Scientist: The target is a DUF7683 domain-containing protein from Sphingobacterium.

Target sequence: MKLERVIEVYRKKDECHINSYVINLDAEGILEVLDDLILNEDDWPEEIYDPYYLTESQVERLKPFLTEPLHTDFENNLYELMCYGVE

Starting minibinder: SALSGSSYVRYRHEGAWMFLRIARVDGKHIVEVELSVEPEEAEEFLRALVRVASRFGLSDEELEELAEQLEQRYGEEVARVFRELVRRARQ

Predicted structure:
């Protein structure tokens, strides 16, 4: 199974998907950058499988590791860290 | 061999959960949903489901198939709320 971790951007008003940003870090790298990320109790040890809403500070810290530039609008959009398992 | 794999997503909230499997078969998206909530408390998970459906670009036919799955498994009220959320998302 291959894992891909992504910032998903949705419009708050209607849940419409706006864009996806692949993160060029593995789970260990993401946890080092997001030292304030609190994993769900039963998430896999240090592997980040569940979705997590991201704060503005967290998104800003991840920006340097994205494949494409992210233009943020935290007033209107929500940002979600997502892990996809692909087989 | 398969041309696209399945994607798995887990949502957790206050002891409740939703599991999703998203697969692409012959250019069509199939979403399988498991919910552990009472129908009256499903709305937040259904909002997340609408986000996932938008992310994968489900067609109107695929969205209706998903609504039918929800109705069969969880009843008319869950399906009604999902269809309403889909309608709002379409503007």
């Amino acid at each position: 199974m291959k894992l891909e971790r992504v910032i998903e951007v949705y419009r708050k008003k209607d849940e419409c998907h706006i864009n996806s940003y692949v993160i060029n870090l593995d789970a260990e790298g993401i946890l080092e950058v997001l030292d304030d990320l609190i994993l769900n109790e039963d998430d896999w040890p240090e592997e980040i499988y569940d979705p997590y809403y991201l704060t503005e500070s967290q998104v800003e810290r991840l920006k340097p590791f994205l494949t494409e530039p992210l233009h943020t609008d935290f007033e209107n959009n929500l940002y979600e860290l997502m892990c996809y398992g692909v087989e | 061999s398969a041309l696209s794999g399945s994607s798995y997503v887990r949502y957790r909230h206050e002891g409740a959960w939703m599991f999703l499997r998203i697969a692409r078969v012959d250019g069509k998206h199939i979403v399988e949903v498991e919910l552990s909530v009472e129908p009256e408390e499903a709305e937040e998970f259904l909002r997340a489901l609408v986000r996932v459906a938008s992310r994968f670009g489900l067609s109107d036919e695929e969205l209706e198939e998903l609504a039918e799955q929800l109705e069969q498994r969880y009843g008319e009220e869950v399906a009604r709320v999902f269809r309403e959320l889909v309608r709002r998302a379409r503007q």

All structures and binding effects here are computed predictions, not laboratory measurements.

Does mutating binder Tyr11 to Asp and Arg47 to Gly gain or lose affinity?

Colleague: It loses a great deal of predicted affinity. In the parent, the best design so far, Tyr11 on the first strand lies against target Pro51, Glu80 and Met82 and hydrogen-bonds to Glu80. Arg47, on the first helix, forms a salt bridge with target Glu15. The variant has no reliable bound structure. Aspartate may repel Glu80, but either mutation could be responsible.

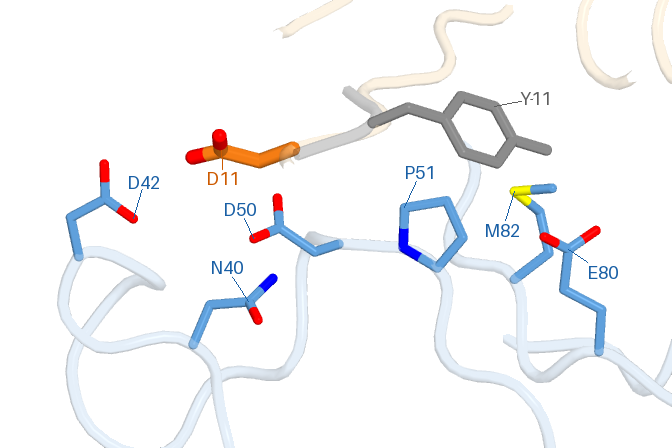
Tyr11 to Asp on the parent's pose, with the old side chain gray, the new orange, and target residues, including Pro51, Glu80 and Met82, blue. The close-ups each come from a single predicted structure, whose polar contacts are dashed; only those that persist from model to model count as bonds in the text.

Scientist: Would binder Phe56 to Gln be worth keeping?

Colleague: No, predicted binding declines sharply. Phe56, on the first helix, rests against target Tyr84. With glutamine, no convincing complex emerges, perhaps because a polar amide replaces that ring contact poorly.

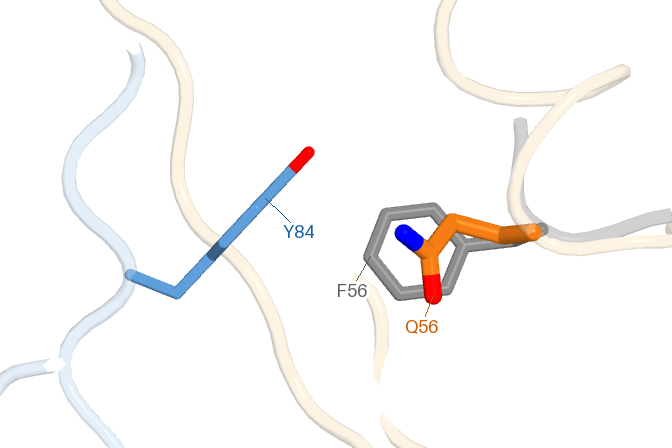
Phe56 to Gln on the parent's pose, beside target Tyr84.

Scientist: Is binder Tyr11 to Trp with Arg51 to Tyr harmful or helpful?

Colleague: Very harmful, in the prediction. Arg51, on the first helix, pairs with target Glu15 and Glu80 and contacts target Tyr10 and Tyr53. Tyrosine lacks its charge, and tryptophan may crowd position 11, but the variant's placement is too uncertain to tell.

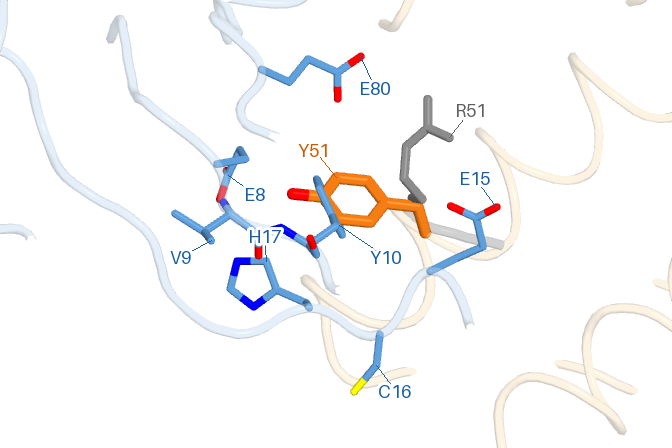
Arg51 to Tyr on the parent's pose, near target Tyr10, Glu15 and Glu80.

Scientist: How does binder Ser7 to Tyr change affinity?

Colleague: It is predicted to raise it, so this variant becomes the parent. On the first strand, serine only grazes target Gly85 and Val86, whereas tyrosine settles against Tyr84 and Val86, plausibly burying more surface. Binder Tyr8 also gains packing with target Gly85, while Arg51 loses its packing with target Tyr53.

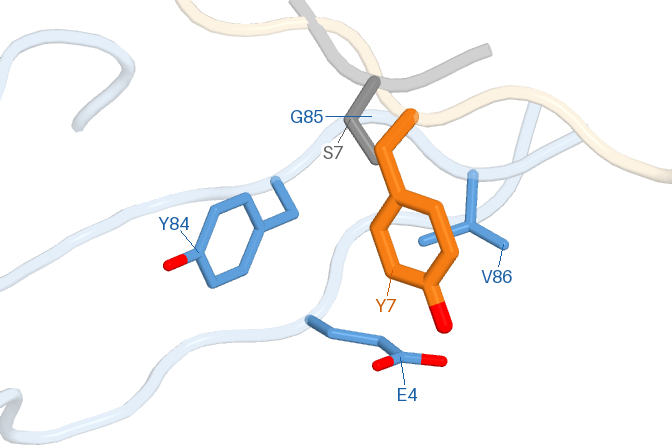
Ser7 to Tyr, near target Tyr84, Gly85 and Val86.

Scientist: Does the binder gain or lose affinity with Arg10 to Gly?

Colleague: It loses predicted affinity. This strand arginine forms salt bridges with target Asp43 and Asp50, while glycine merely skims Tyr49, Asp50 and Pro51. Binder Arg12 also loses its bridge to target Asp42, suggesting that this acidic patch needs positive partners.

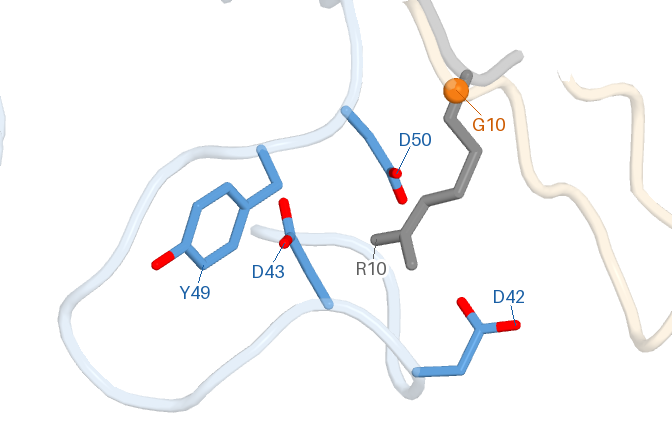
Arg10 to Gly, near target Asp42, Asp43 and Asp50.

Scientist: Would binder Phe56 to Leu be worth adopting?

Colleague: No, modelled binding declines. Leucine loses hold of target Tyr84, and binder residues 6 to 8 lose contacts with target Glu87, Val86 and Met1, although others appear elsewhere. Being hydrophobic seems insufficient here without the ring's reach.

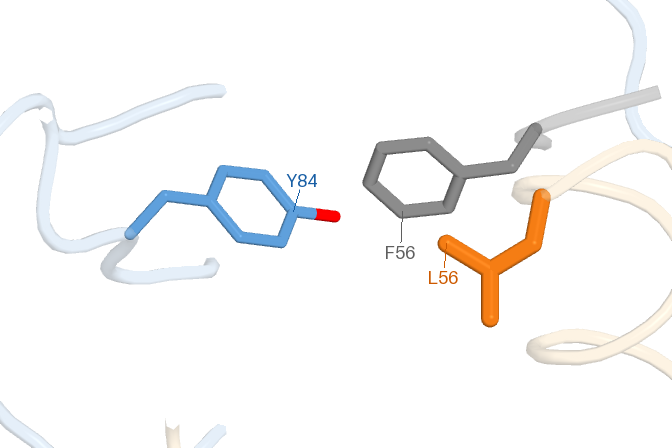
Phe56 to Leu, beside target Tyr84.

Scientist: Does binder Arg10 to Tyr harm or help the complex?

Colleague: It is predicted to harm it. The bridges to target Asp43 and Asp50 disappear, and the ring makes little contact. Together with glycine, this suggests that charge matters more than bulk here.

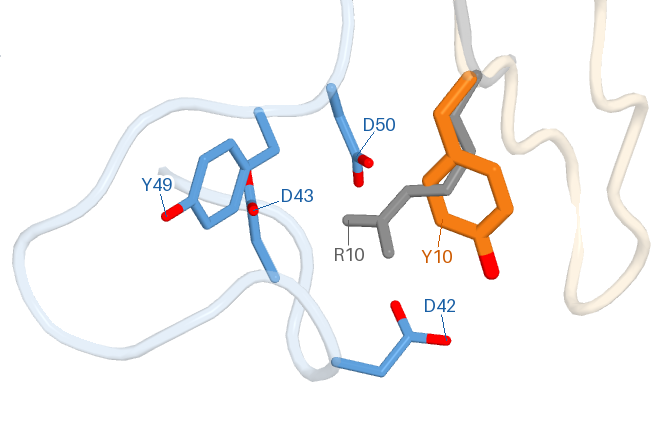
Arg10 to Tyr, near target Asp43, Tyr49 and Asp50.

Scientist: What do binder Ser6 to His and Tyr8 to Thr do to affinity?

Colleague: They are expected to lower it greatly, leaving no dependable pose. In the parent, loop residue Ser6 and strand residue Tyr8 bond backbone to backbone with target Glu87 and Gly85, respectively. Tyr8 also lies against target Met1 and hydrogen-bonds to Glu87. Losing its ring may loosen this stretch, though histidine could contribute.

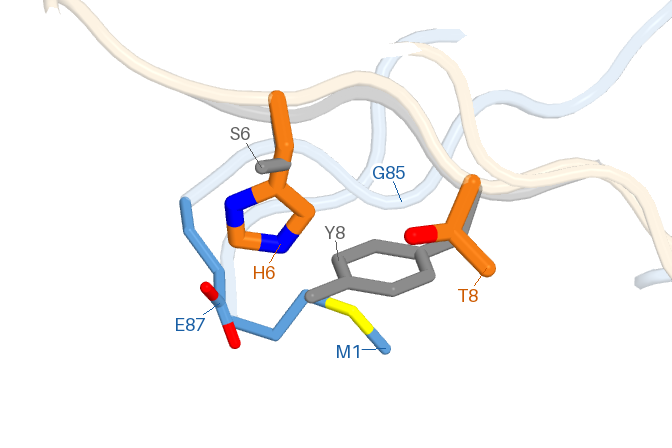
Ser6 to His and Tyr8 to Thr on the parent's pose, near target Met1, Gly85 and Glu87.

Scientist: Is affinity gained or lost with binder Val52 to Phe?

Colleague: Neither; predicted affinity is about the same, and the parent stays. This helix valine hardly reaches target Tyr10. Phenylalanine meets target Met82, but binder Val9 and Tyr11 lose that contact, and Arg51 loses its hydrogen bond to target Tyr53. The changes may cancel.

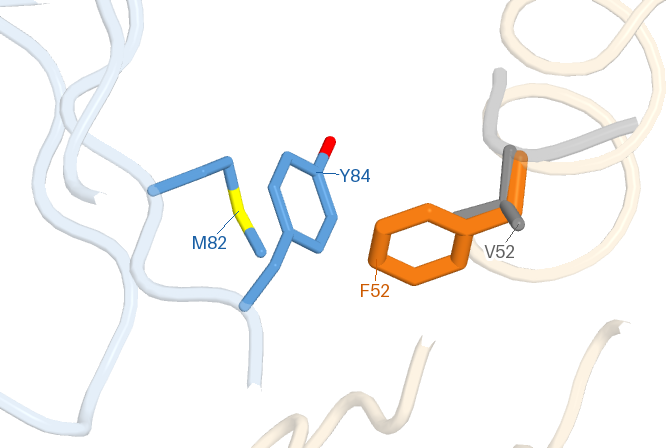
Val52 to Phe, near target Met82 and Tyr84.

Scientist: Is binder Arg12 to Pro a mutation to keep?

Colleague: No, computed binding falls steeply, with no trustworthy complex. Arg12 pairs with target Asp42 and leans on Asp50. Proline removes both the charge and the backbone NH, and may distort the strand.

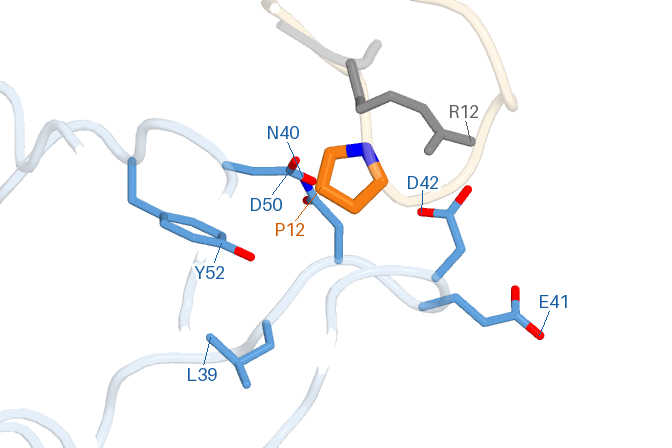
Arg12 to Pro on the parent's pose, near target Asn40, Asp42 and Asp50.

Scientist: Is binder Arg55 to Lys harmful or helpful?

Colleague: Roughly neutral in the prediction, so arginine stays. At this helix position, lysine keeps the salt bridge to target Glu8, the hydrogen bond to Ser20 and the contact with His17, while trading target Tyr10 for Tyr84. Either long, positive side chain seems to serve.

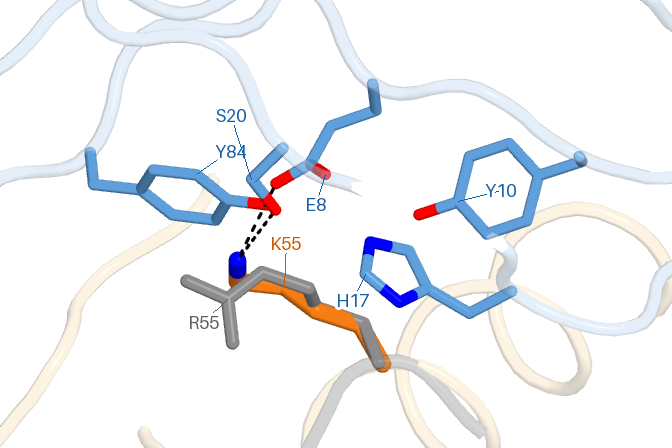
Arg55 to Lys, near target Glu8, His17 and Ser20.

Scientist: How does binder Ala48 to Phe affect affinity?

Colleague: It raises predicted affinity and is carried forward. Alanine, on the first helix, has no lasting target contact. Phenylalanine reaches target Pro51 and Met82, apparently covering a hydrophobic patch. Binder Tyr11 gives up Met82, while Arg51 gains a backbone hydrogen bond with target Tyr10.

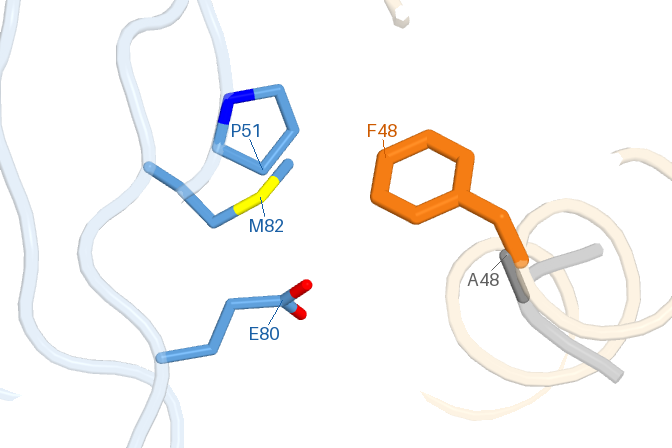
Ala48 to Phe, near target Pro51, Glu80 and Met82.

Scientist: Does the binder gain or lose affinity with Tyr7 to Phe?

Colleague: It loses heavily in the prediction and cannot be placed reliably. Only the hydroxyl is removed, so that group seems important. Tyr7's packing against target Tyr84 and Val86 doesn't explain why.

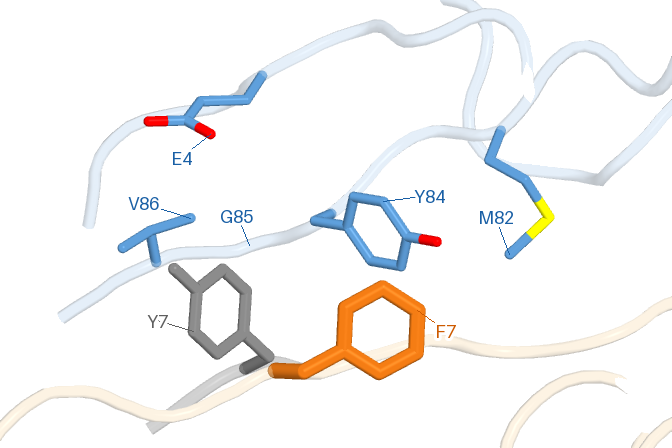
Tyr7 to Phe on the parent's pose, near target Glu4, Tyr84 and Val86.

Scientist: Would binder His13 to Lys with Phe45 to Met be worth keeping?

Colleague: Yes, predicted binding improves, and both enter the parent. Neither strand position 13 nor helix position 45 steadily touches the target, before or after. However, binder Arg12 gains backbone hydrogen bonds with target Asn40 and Asp50, and Arg47 regains its bridge to target Glu15. The effect looks indirect, and neither mutation can be credited alone.

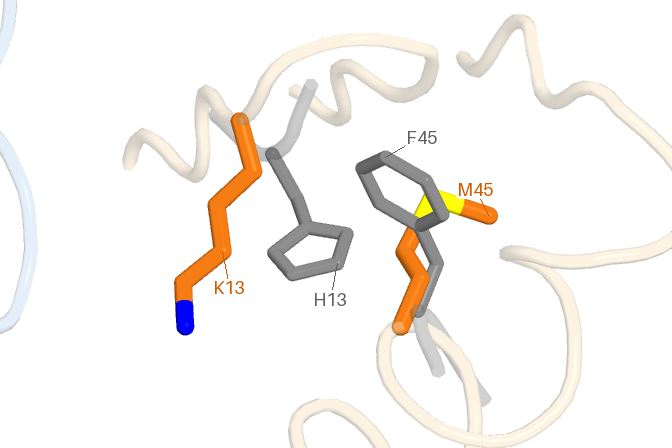
His13 to Lys and Phe45 to Met, with no target residue close enough to draw.

Scientist: Do binder Arg55 to Ile and Ala89 to Lys harm or help?

Colleague: They harm modelled binding badly. Isoleucine still touches target Glu8 and His17 but loses the Glu8 salt bridge and Ser20 hydrogen bond. On the third helix, position 89 goes from brushing target Asp14 to hydrogen-bonding with Glu15's backbone. Binder Arg12, Phe48 and Arg51 also lose contacts. The missing charge at 55 is a plausible cause, though it isn't isolated.

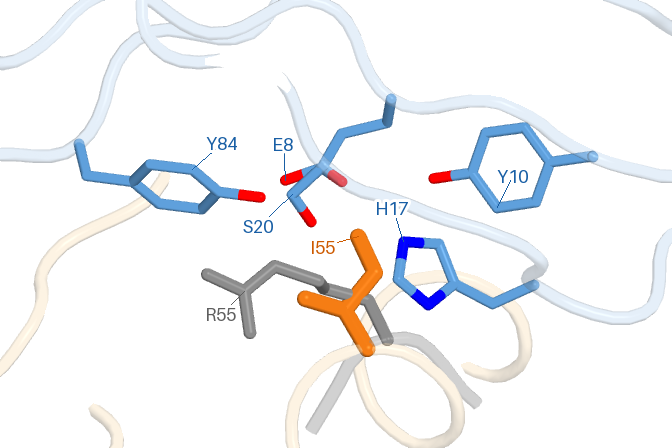
Arg55 to Ile, near target Glu8, His17 and Ser20.

Scientist: How do binder Tyr8 to Glu and Arg51 to Lys change affinity?

Colleague: They lower predicted affinity drastically, leaving the pose uncertain. Glutamate replaces a ring lying against target Glu87 with a potentially repelling charge. Lysine stays positive but may not reproduce arginine's network with target Glu15, Glu80 and Tyr53. Either could dominate.

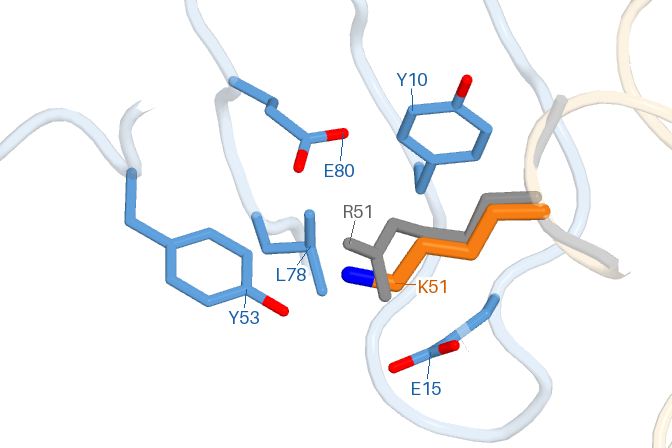
Arg51 to Lys on the parent's pose, near target Glu15, Tyr53 and Glu80.

Scientist: Does binder Arg55 to Tyr with Phe56 to Met gain or lose affinity?

Colleague: The predicted loss is large, with no credible bound arrangement. The variant removes both the charge facing target Glu8 and the ring against target Tyr84, and both may matter.

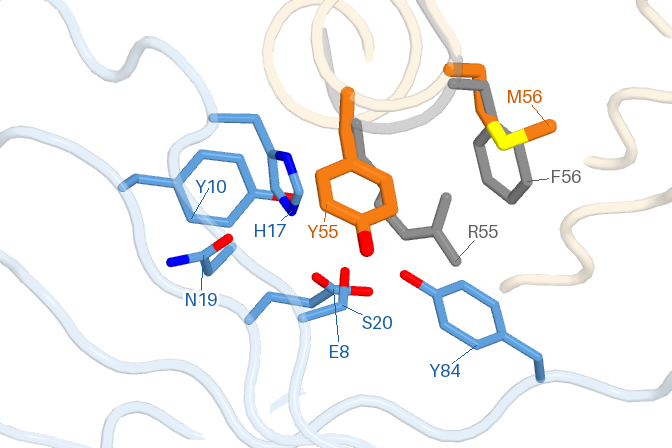
Arg55 to Tyr and Phe56 to Met on the parent's pose, near target Glu8, His17 and Tyr84.

Scientist: Would binder Arg51 to Ile with Ser54 to Asp be worth adopting?

Colleague: No, computed binding declines severely, and no clear pose emerges. Isoleucine cannot form Arg51's salt bridges. Ser54 hydrogen-bonds to the backbone of target His17, and aspartate might disrupt that while adding negative charge near target Glu15. Their effects can't be separated.

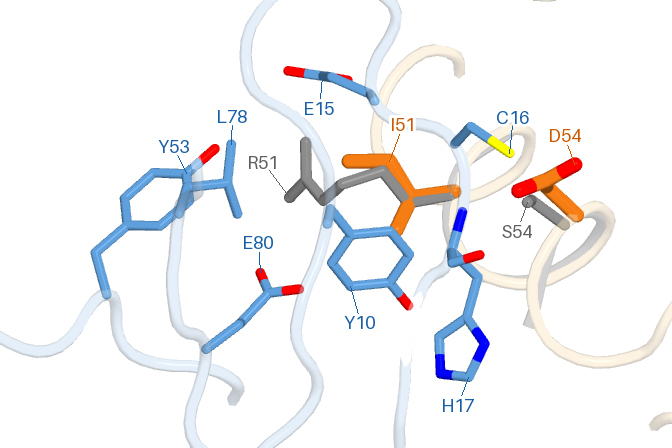
Arg51 to Ile and Ser54 to Asp on the parent's pose, near target Glu15, His17 and Glu80.

Scientist: Which design is best overall?

Colleague: The one combining Ser7 to Tyr, His13 to Lys, Phe45 to Met and Ala48 to Phe. It is predicted to bind far better than the start, with a confidently modelled interface.

Final sequence: SALSGSYYVRYRKEGAWMFLRIARVDGKHIVEVELSVEPEEAEEMLRFLVRVASRFGLSDEELEELAEQLEQRYGEEVARVFRELVRRARQ

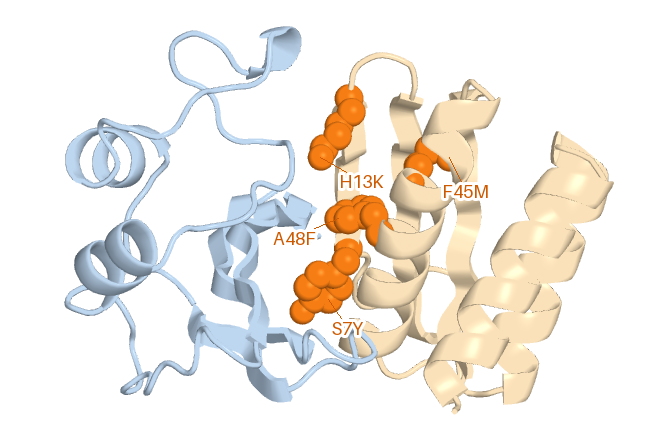
The final complex, with the target pale blue, the binder pale orange and side chains that differ from the start as orange spheres.

Scientist: What does this target want from a binder?

Colleague: The predictions favor positive side chains facing its acidic residues: binder Arg10 at target Asp43 and Asp50, Arg12 at Asp42, Arg47 at Glu15, Arg51 at Glu15 and Glu80, and arginine or lysine at position 55 for Glu8. They also favor aromatic packing: binder Tyr7, with its hydroxyl, and Phe56 against target Tyr84, and Phe48 over target Pro51 and Met82. Hydrogen bonds from binder Ser6, Tyr8 and Ser54 to the target backbone complete the interface. Support for positions 6, 8, 11, 47, 51 and 54 is less direct, since they change only in pairs.

The predictions argue against removing those positive charges, placing acids near the target's own, putting proline at strand position 12, or replacing interface rings with smaller or polar side chains.